# Side-chain swaps in a minibinder for phosphoribosyl-ATP diphosphatase

Target, phosphoribosyl-ATP diphosphatase from unclassified Hyphomicrobiales: MTALNQHDREVSSTLLRGADELHRLKLASANDPGRVAAPLEAVSAIDEIERLYAALDLVRADTNPRTAQLLEGGKRKMGQKLIEEASEVAFEGLRHRARGVVRESADLIYHLVVLWRECGVTPNEVWDEMRERVKTLGIAEKLPKRSRN

Starting binder, 75 residues: SEEKRGIRRISRDYNQKSADLAAKKAARGEGNATPEDKEADREIEDAMFDEFAQRIRNLVREMTPKILREPASAQ

Predicted structure:
Amino acid sequence: MTALNQHDREVSSTLLRGADELHRLKLASANDPGRVAAPLEAVSAIDEIERLYAALDLVRADTNPRTAQLLEGGKRKMGQKLIEEASEVAFEGLRHRARGVVRESADLIYHLVVLWRECGVTPNEVWDEMRERVKTLGIAEKLPKRSRN
Amino acid sequence: SEEKRGIRRISRDYNQKSADLAAKKAARGEGNATPEDKEADREIEDAMFDEFAQRIRNLVREMTPKILREPASAQ
């Protein structure tokens, strides 16, 4: 508890610096549903993703032309952008460029949230899936091996 | 960097193919598309996306060992 609160303050500066904290806060929120109802002023990284998801309903071509164009582009365009950002994250990681990983991860998350909305998937459905996986692994279910191993 | 230029080139090629198909659709008139036209368009769009994804996968496979072999000062 104490270490998480200190970590929250250390990473709460910019979107680019928040990506690692987003991951940690998602896991904490998934394990405590009652805290998900906390006021939005008690900022968590999950709140930023949910704010983005909701804000996509308010996008107009005159105020957000690039996002409006992406939304009109459909799933193929959204998938293209998602794959591009994921590969950029991977390459920044391979080159040990932490700030690049932060920047590209923010771009990746943006495009992921756009795709969720296009497919009718809510952030809460994703969090529920992650929570169920934690419960399954905690029951000691071994993950099946894939052929690429 | 080589990998960033590679992503940009693959994206540019895909975007050009998408624009070419959009121009063909516009010239036909969207209300004039038969069911066969729509199926053919979808098949082309799917093939273009599959090629894009495969080219990105190949770029990652090619660049990973090259990056890992580079001296840290060169990165």

The site runs along a helical stretch of the target. Positively charged R76 and K77 sit at one end, G79, Q80, I83, E84, S87 and E88 fill the middle, and F91, E92, L94 and R95 lead to the loop residue H96. The binder meets this surface with its helices 1 and 2.

All structures here are computed models, and the binding outcomes are predictions drawn from them, not measurements. Each mutant is made from the running best, initially the starting binder, and compared with it. Swaps are always in the binder.

## Helix 2 and the target's hydrophobic side chains

Q: In helix 2, R42 grazes target R76, while I67 rests against target F91, L94 and R95. What does R42K/I67W do?

A: The mutant is a poorer predicted binder and is dropped. It cannot be placed reliably on the target. Tryptophan may be too bulky for the space isoleucine fills, though its effect cannot be separated from that of R42K.

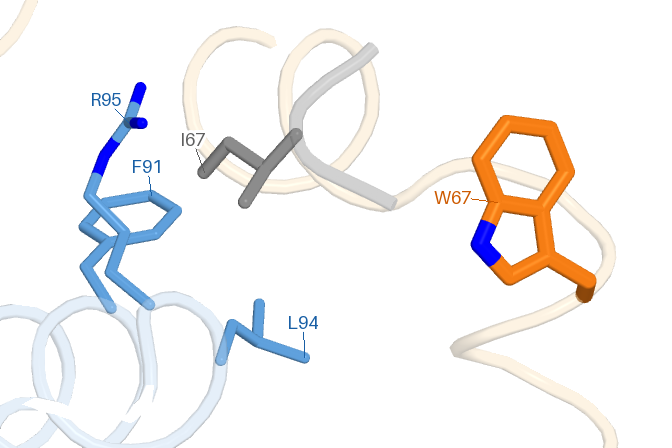
I67W laid onto the earlier design's pose, with the old side chain gray, the new one orange, and target F91, L94 and R95 blue. Throughout, dashed lines are the polar contacts of just the one model drawn; the description keeps to bonds found in a majority of the models.

Q: Also in helix 2, V60 leans on target F91 and L68 brushes target L94. How does V60L/L68A fare?

A: The calculation disfavors it, so the running best stands. The modeled arrangement is too uncertain to show new contacts. Crowding by the larger leucine and loss of hydrophobic surface at position 68 are both plausible costs.

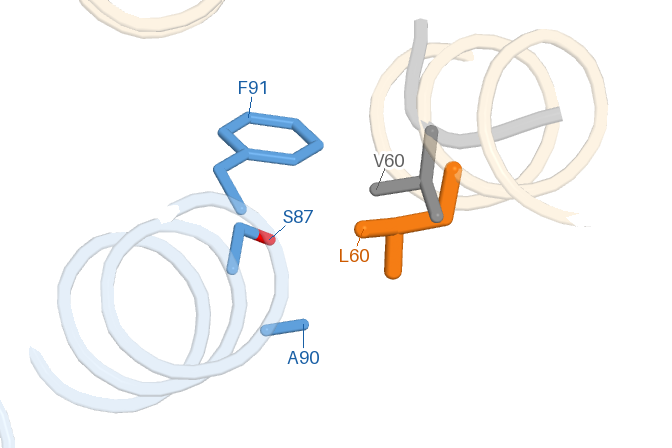
V60L beside target S87, A90 and F91.

Q: I56 in helix 2 lies against target I83, and P71, near that helix's end, has no lasting target contact. What follows from I56M/P71V?

A: This is a better predicted binder, and it becomes the running best. M56 still meets target I83, and V71 lightly touches target L94, R95 and H96. Binder S11 gains a hydrogen bond to target Q80, while binder E3 loses its packing against target R95. Flexible methionine may fit better, or removing proline may ease the helix end; neither swap is tested alone.

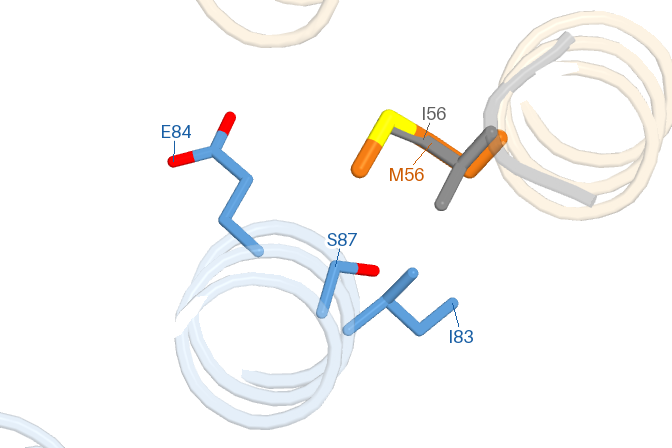
I56M with target I83, E84 and S87.

## Contacts around target Q80 and F91

Q: S11 in helix 1 hydrogen-bonds to target Q80 and E84. In helix 2, F49 covers target R76, G79, Q80 and I83, M63 meets target F91, and I67 meets target F91, L94 and R95. What about S11H/F49H/M63L/I67E?

A: It is strongly disfavored by the calculation and set aside. No dependable complex emerges. Putting polar side chains at the hydrophobic positions 49 and 67 is a likely cost, but any of the swaps could contribute.

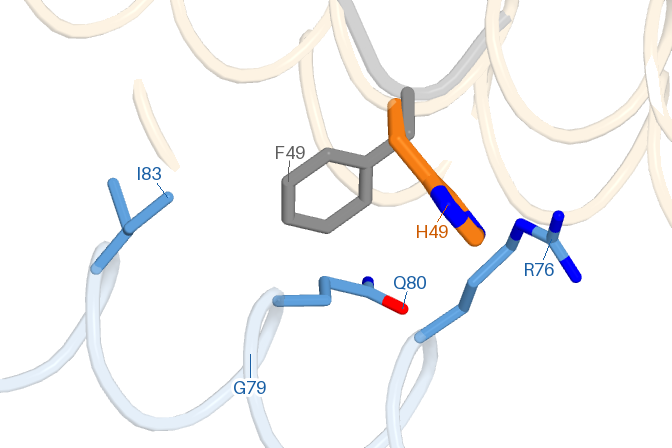
F49H laid onto the earlier design's pose, with target R76, G79, Q80 and I83.

Q: E3, early in helix 1, lies against target F91 and forms a salt bridge with target R95. What is the effect of E3W?

A: The swap is predicted to destabilize the complex greatly and is not kept. The binder's placement becomes uncertain. Tryptophan cannot form a salt bridge, so lost charge pairing, added bulk or both probably explain the result.

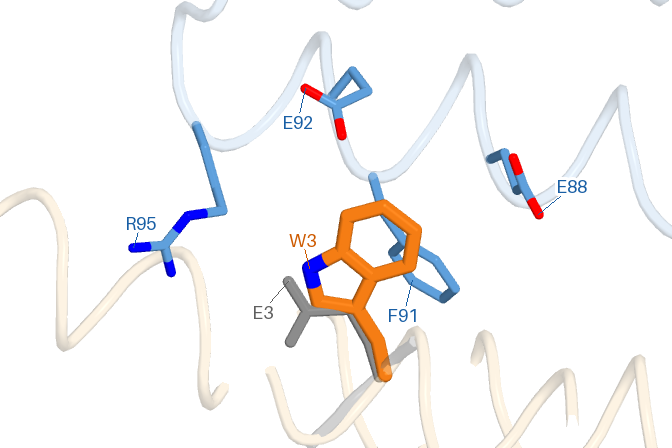
E3W near target E88, F91, E92 and R95.

## The patch at target R76 and K77

Q: N15 in helix 1 hydrogen-bonds to target Q80. How does N15D compare?

A: Predicted binding is about the same, and the running best keeps its asparagine. D15 holds the hydrogen bond and adds a salt bridge to target K77. The new attraction may be offset by the cost of drawing charged groups away from water.

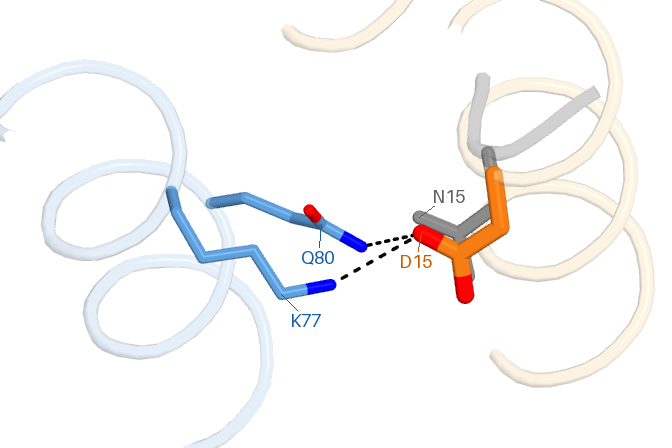
N15D with target K77 and Q80.

Q: In helix 2, E45 lies along target R76 and forms a salt bridge with it, while F52 sits on target Q80, I83 and E84. What happens with E45H/F52Y?

A: The pair is predicted to destabilize the complex and is dropped. H45 touches target R76 without a salt bridge. Y52 keeps target Q80 and I83 and hydrogen-bonds to the Q80 backbone, but leaves E84. Binder M56 gains contact with target S87, whereas binder S11 and F49 lose their links to target Q80 and R76, respectively. The gains apparently fail to repay the losses, though neither swap can be singled out.

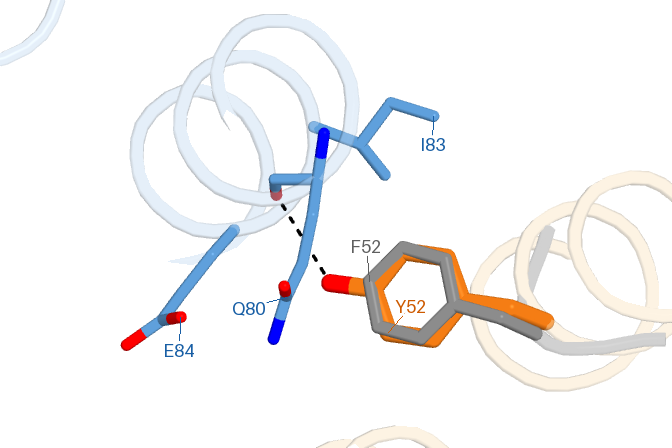
F52Y against target Q80, I83 and E84.

Q: R42 in helix 2 makes only glancing contact with target R76. What does R42E do?

A: The calculation favors it, and it joins the running best. E42 forms a salt bridge with target R76. The likely reason for the gain is that repulsion between neighboring arginines gives way to attraction between opposite charges.

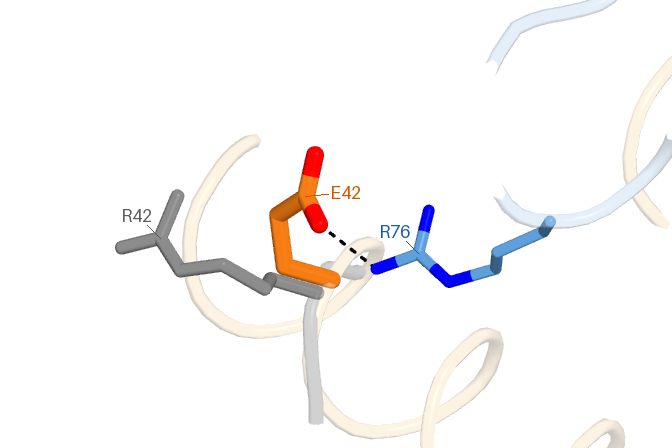
R42E beside target R76.

## Along both binder helices

Q: I7 in helix 1 contacts target E88 and F91. In helix 2, V60 meets target F91, L68 now rests on target L94, and E70 forms a salt bridge with target R95. How does I7V/V60A/L68F/E70K fare?

A: It is a far poorer predicted binder and is discarded. The model settles on no trustworthy arrangement. Smaller side chains may leave target F91 poorly covered, and lysine may repel target R95.

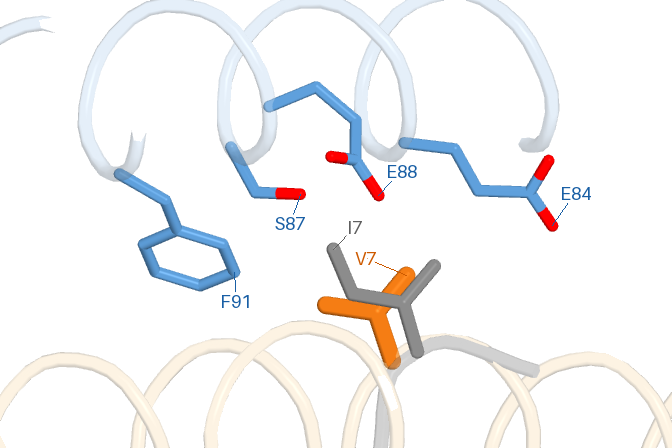
I7V with target E84, S87, E88 and F91.

Q: With E42 in place, N15 in helix 1 hydrogen-bonds to both target K77 and Q80. What does N15D do in this setting?

A: The calculation is essentially indifferent, so the running best stays. D15 keeps the bond to target Q80 and makes a salt bridge with K77. Exchanging one polar contact for another seems to add little here.

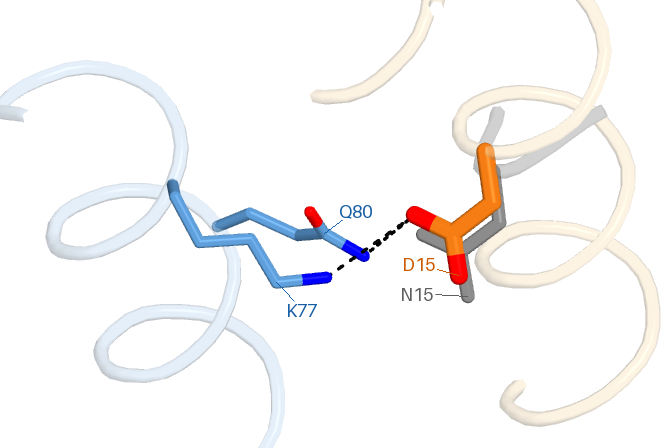
N15D next to target K77 and Q80.

Q: Y14 in helix 1 rests on target Q80. In helix 2, F49 and F52 together cover target R76, G79, Q80, I83 and E84, and I67 contacts target F91, L94 and R95. What comes of Y14R/F49H/F52I/I67Q?

A: These swaps are predicted to destabilize the complex severely, and none is kept. New contacts cannot be read with confidence. The mutant probably gives up too much aromatic and hydrophobic surface, although each swap's share is unknown.

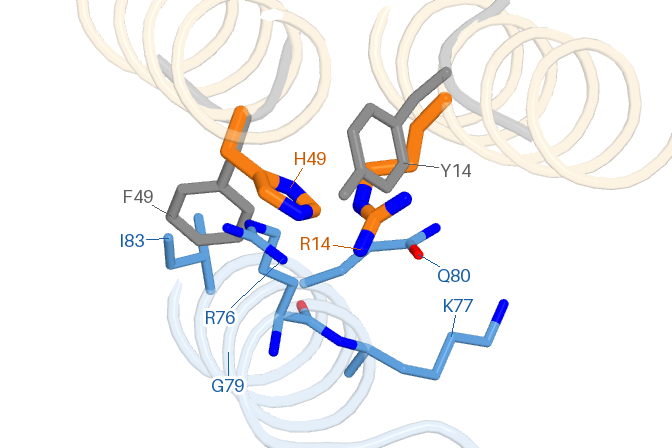
F49H and Y14R laid onto the earlier design's pose, with target R76, K77, G79, Q80 and I83.

Q: E3 in helix 1 and E70 in helix 2 each form a salt bridge with target R95, and E3 also touches target F91. What about E3Q/E70V?

A: A much poorer predicted binder results, and it is dropped. Its position on the target is unresolved. Both replacements are neutral, suggesting, as E3W does, that negative charge near target R95 matters.

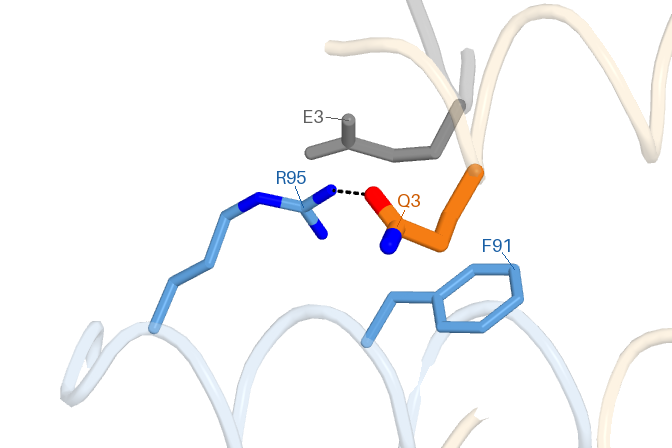
E3Q with target F91 and R95.

Q: In helix 2, F49 spans target R76, G79, Q80 and I83, and V60 adjoins target F91. How does F49S/V60A compare?

A: The calculation heavily disfavors it, leaving the running best unchanged. S49 only skims target R76, A60 hardly reaches target F91, and binder S11 loses its hydrogen bond to target Q80. Both new side chains appear too small to maintain the packing.

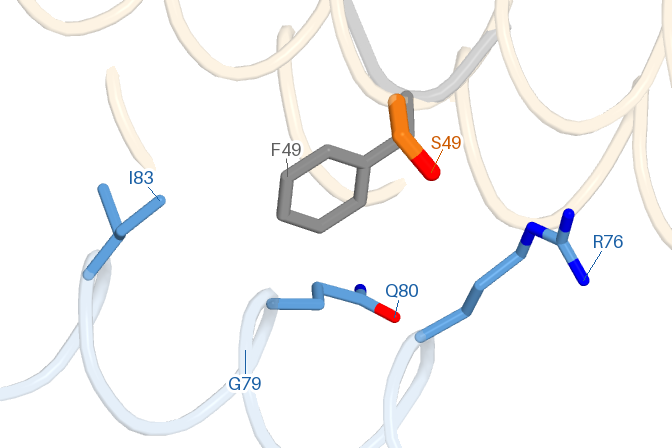
F49S with target R76, G79, Q80 and I83.

## The two ends of the site

Q: N15 in helix 1 hydrogen-bonds to target K77 and Q80. In helix 2, E45 has packing and a salt bridge with target R76, D50 has no consistent target partner, and M63 lies on target F91. What does N15D/E45A/D50E/M63Q do?

A: The set is predicted to stabilize the complex and is carried into the running best. D15 forms a salt bridge with target K77 and keeps its bond to Q80. A45 touches target R76 without the salt bridge, E50 remains unpartnered, and Q63 still lies on target F91. Binder F49 and L68 lose packing with target I83 and L94, respectively. These contacts do not readily explain the gain, especially as N15D alone changes little.

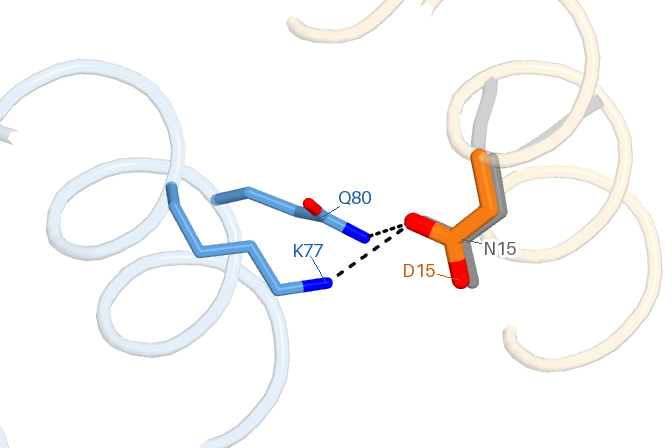
N15D alongside target K77 and Q80.

Q: E42 in helix 2 forms a salt bridge with target R76. What is the effect of E42F?

A: The mutant is a far poorer predicted binder, so glutamate stays. F42 merely brushes target R76. Binder L68 regains packing with target L94, while binder I7 loses it with target E84. Together with R42E, this points to negative charge as the useful feature at position 42.

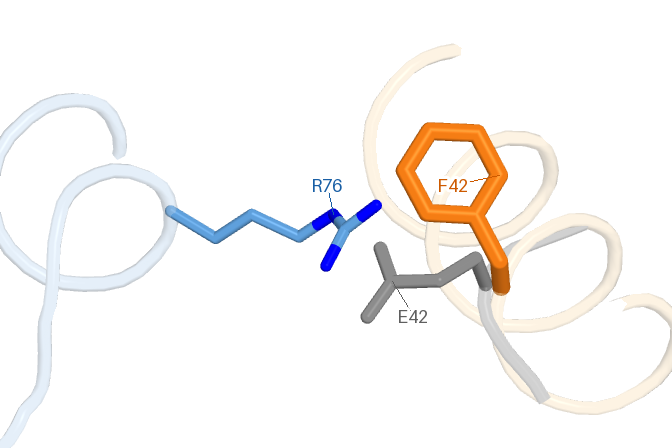
E42F beside target R76.

Q: In helix 1, E3 touches target F91 and pairs with target R95, and Y14 rests on target Q80. In helix 2, I67 meets target F91, L94 and R95, and L68 grazes target L94. How does E3D/Y14Q/I67V/L68F fare?

A: It is sharply disfavored by the calculation and is not kept. Each new residue retains its predecessor's partners, yet binder F49, F52 and L59 lose packing with target Q80, E84 and F91, respectively. The smaller side chains at 3, 14 and 67 may shift the binder and loosen its fit elsewhere.

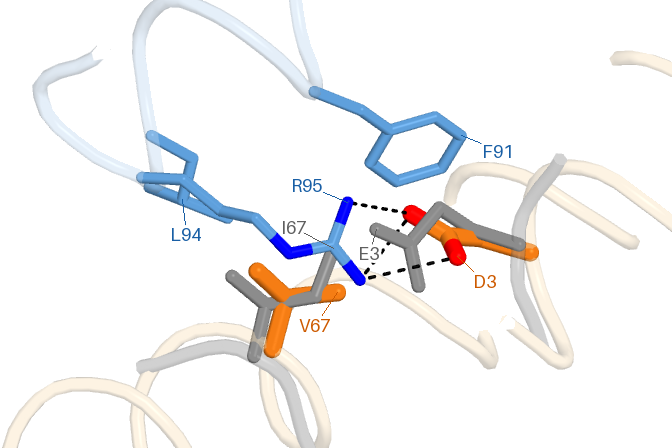
I67V and E3D with target F91, L94 and R95.

## The whole interface

The overall best carries N15D/R42E/E45A/D50E/I56M/M63Q/P71V. It is a far better predicted binder than the start, and its interface is modeled with confidence.

Final binder: SEEKRGIRRISRDYDQKSADLAAKKAARGEGNATPEDKEADEEIADAMFEEFAQRMRNLVREQTPKILREVASAQ

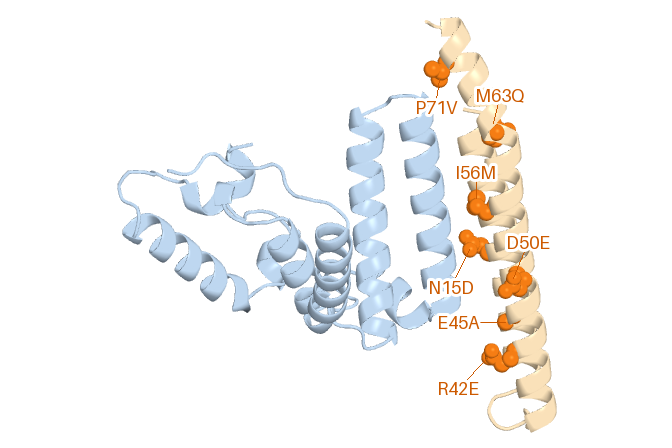
The final complex, with the target pale blue, the binder pale orange and side chains that differ from the start as orange spheres.

The predictions favor acidic binder residues at both ends of the site: E42 and D46 facing target R76, and E3 and E70 facing target R95. Single swaps support this most directly at positions 42 and 3. Binder position 15 accepts asparagine or aspartate about equally, and position 45 can do without its charge in the final combination.

Between these ends, the favored designs keep aromatic Y14, F49 and F52 around target Q80, with binder S11 supplying hydrogen bonds and M56 meeting target I83. Hydrophobic binder residues I7, L59, V60 and I67 surround target F91, joined by Q63, while binder T64 meets target L94. Evidence for these positions is less direct, since they change only in groups or not at all.

The predictions argue against large aromatics in place of binder E3 or E42, and against removing the negative charge facing target R95. They also disfavor combinations that shrink binder F49, V60 or I67, enlarge V60 or I67, or make F49 or I67 polar.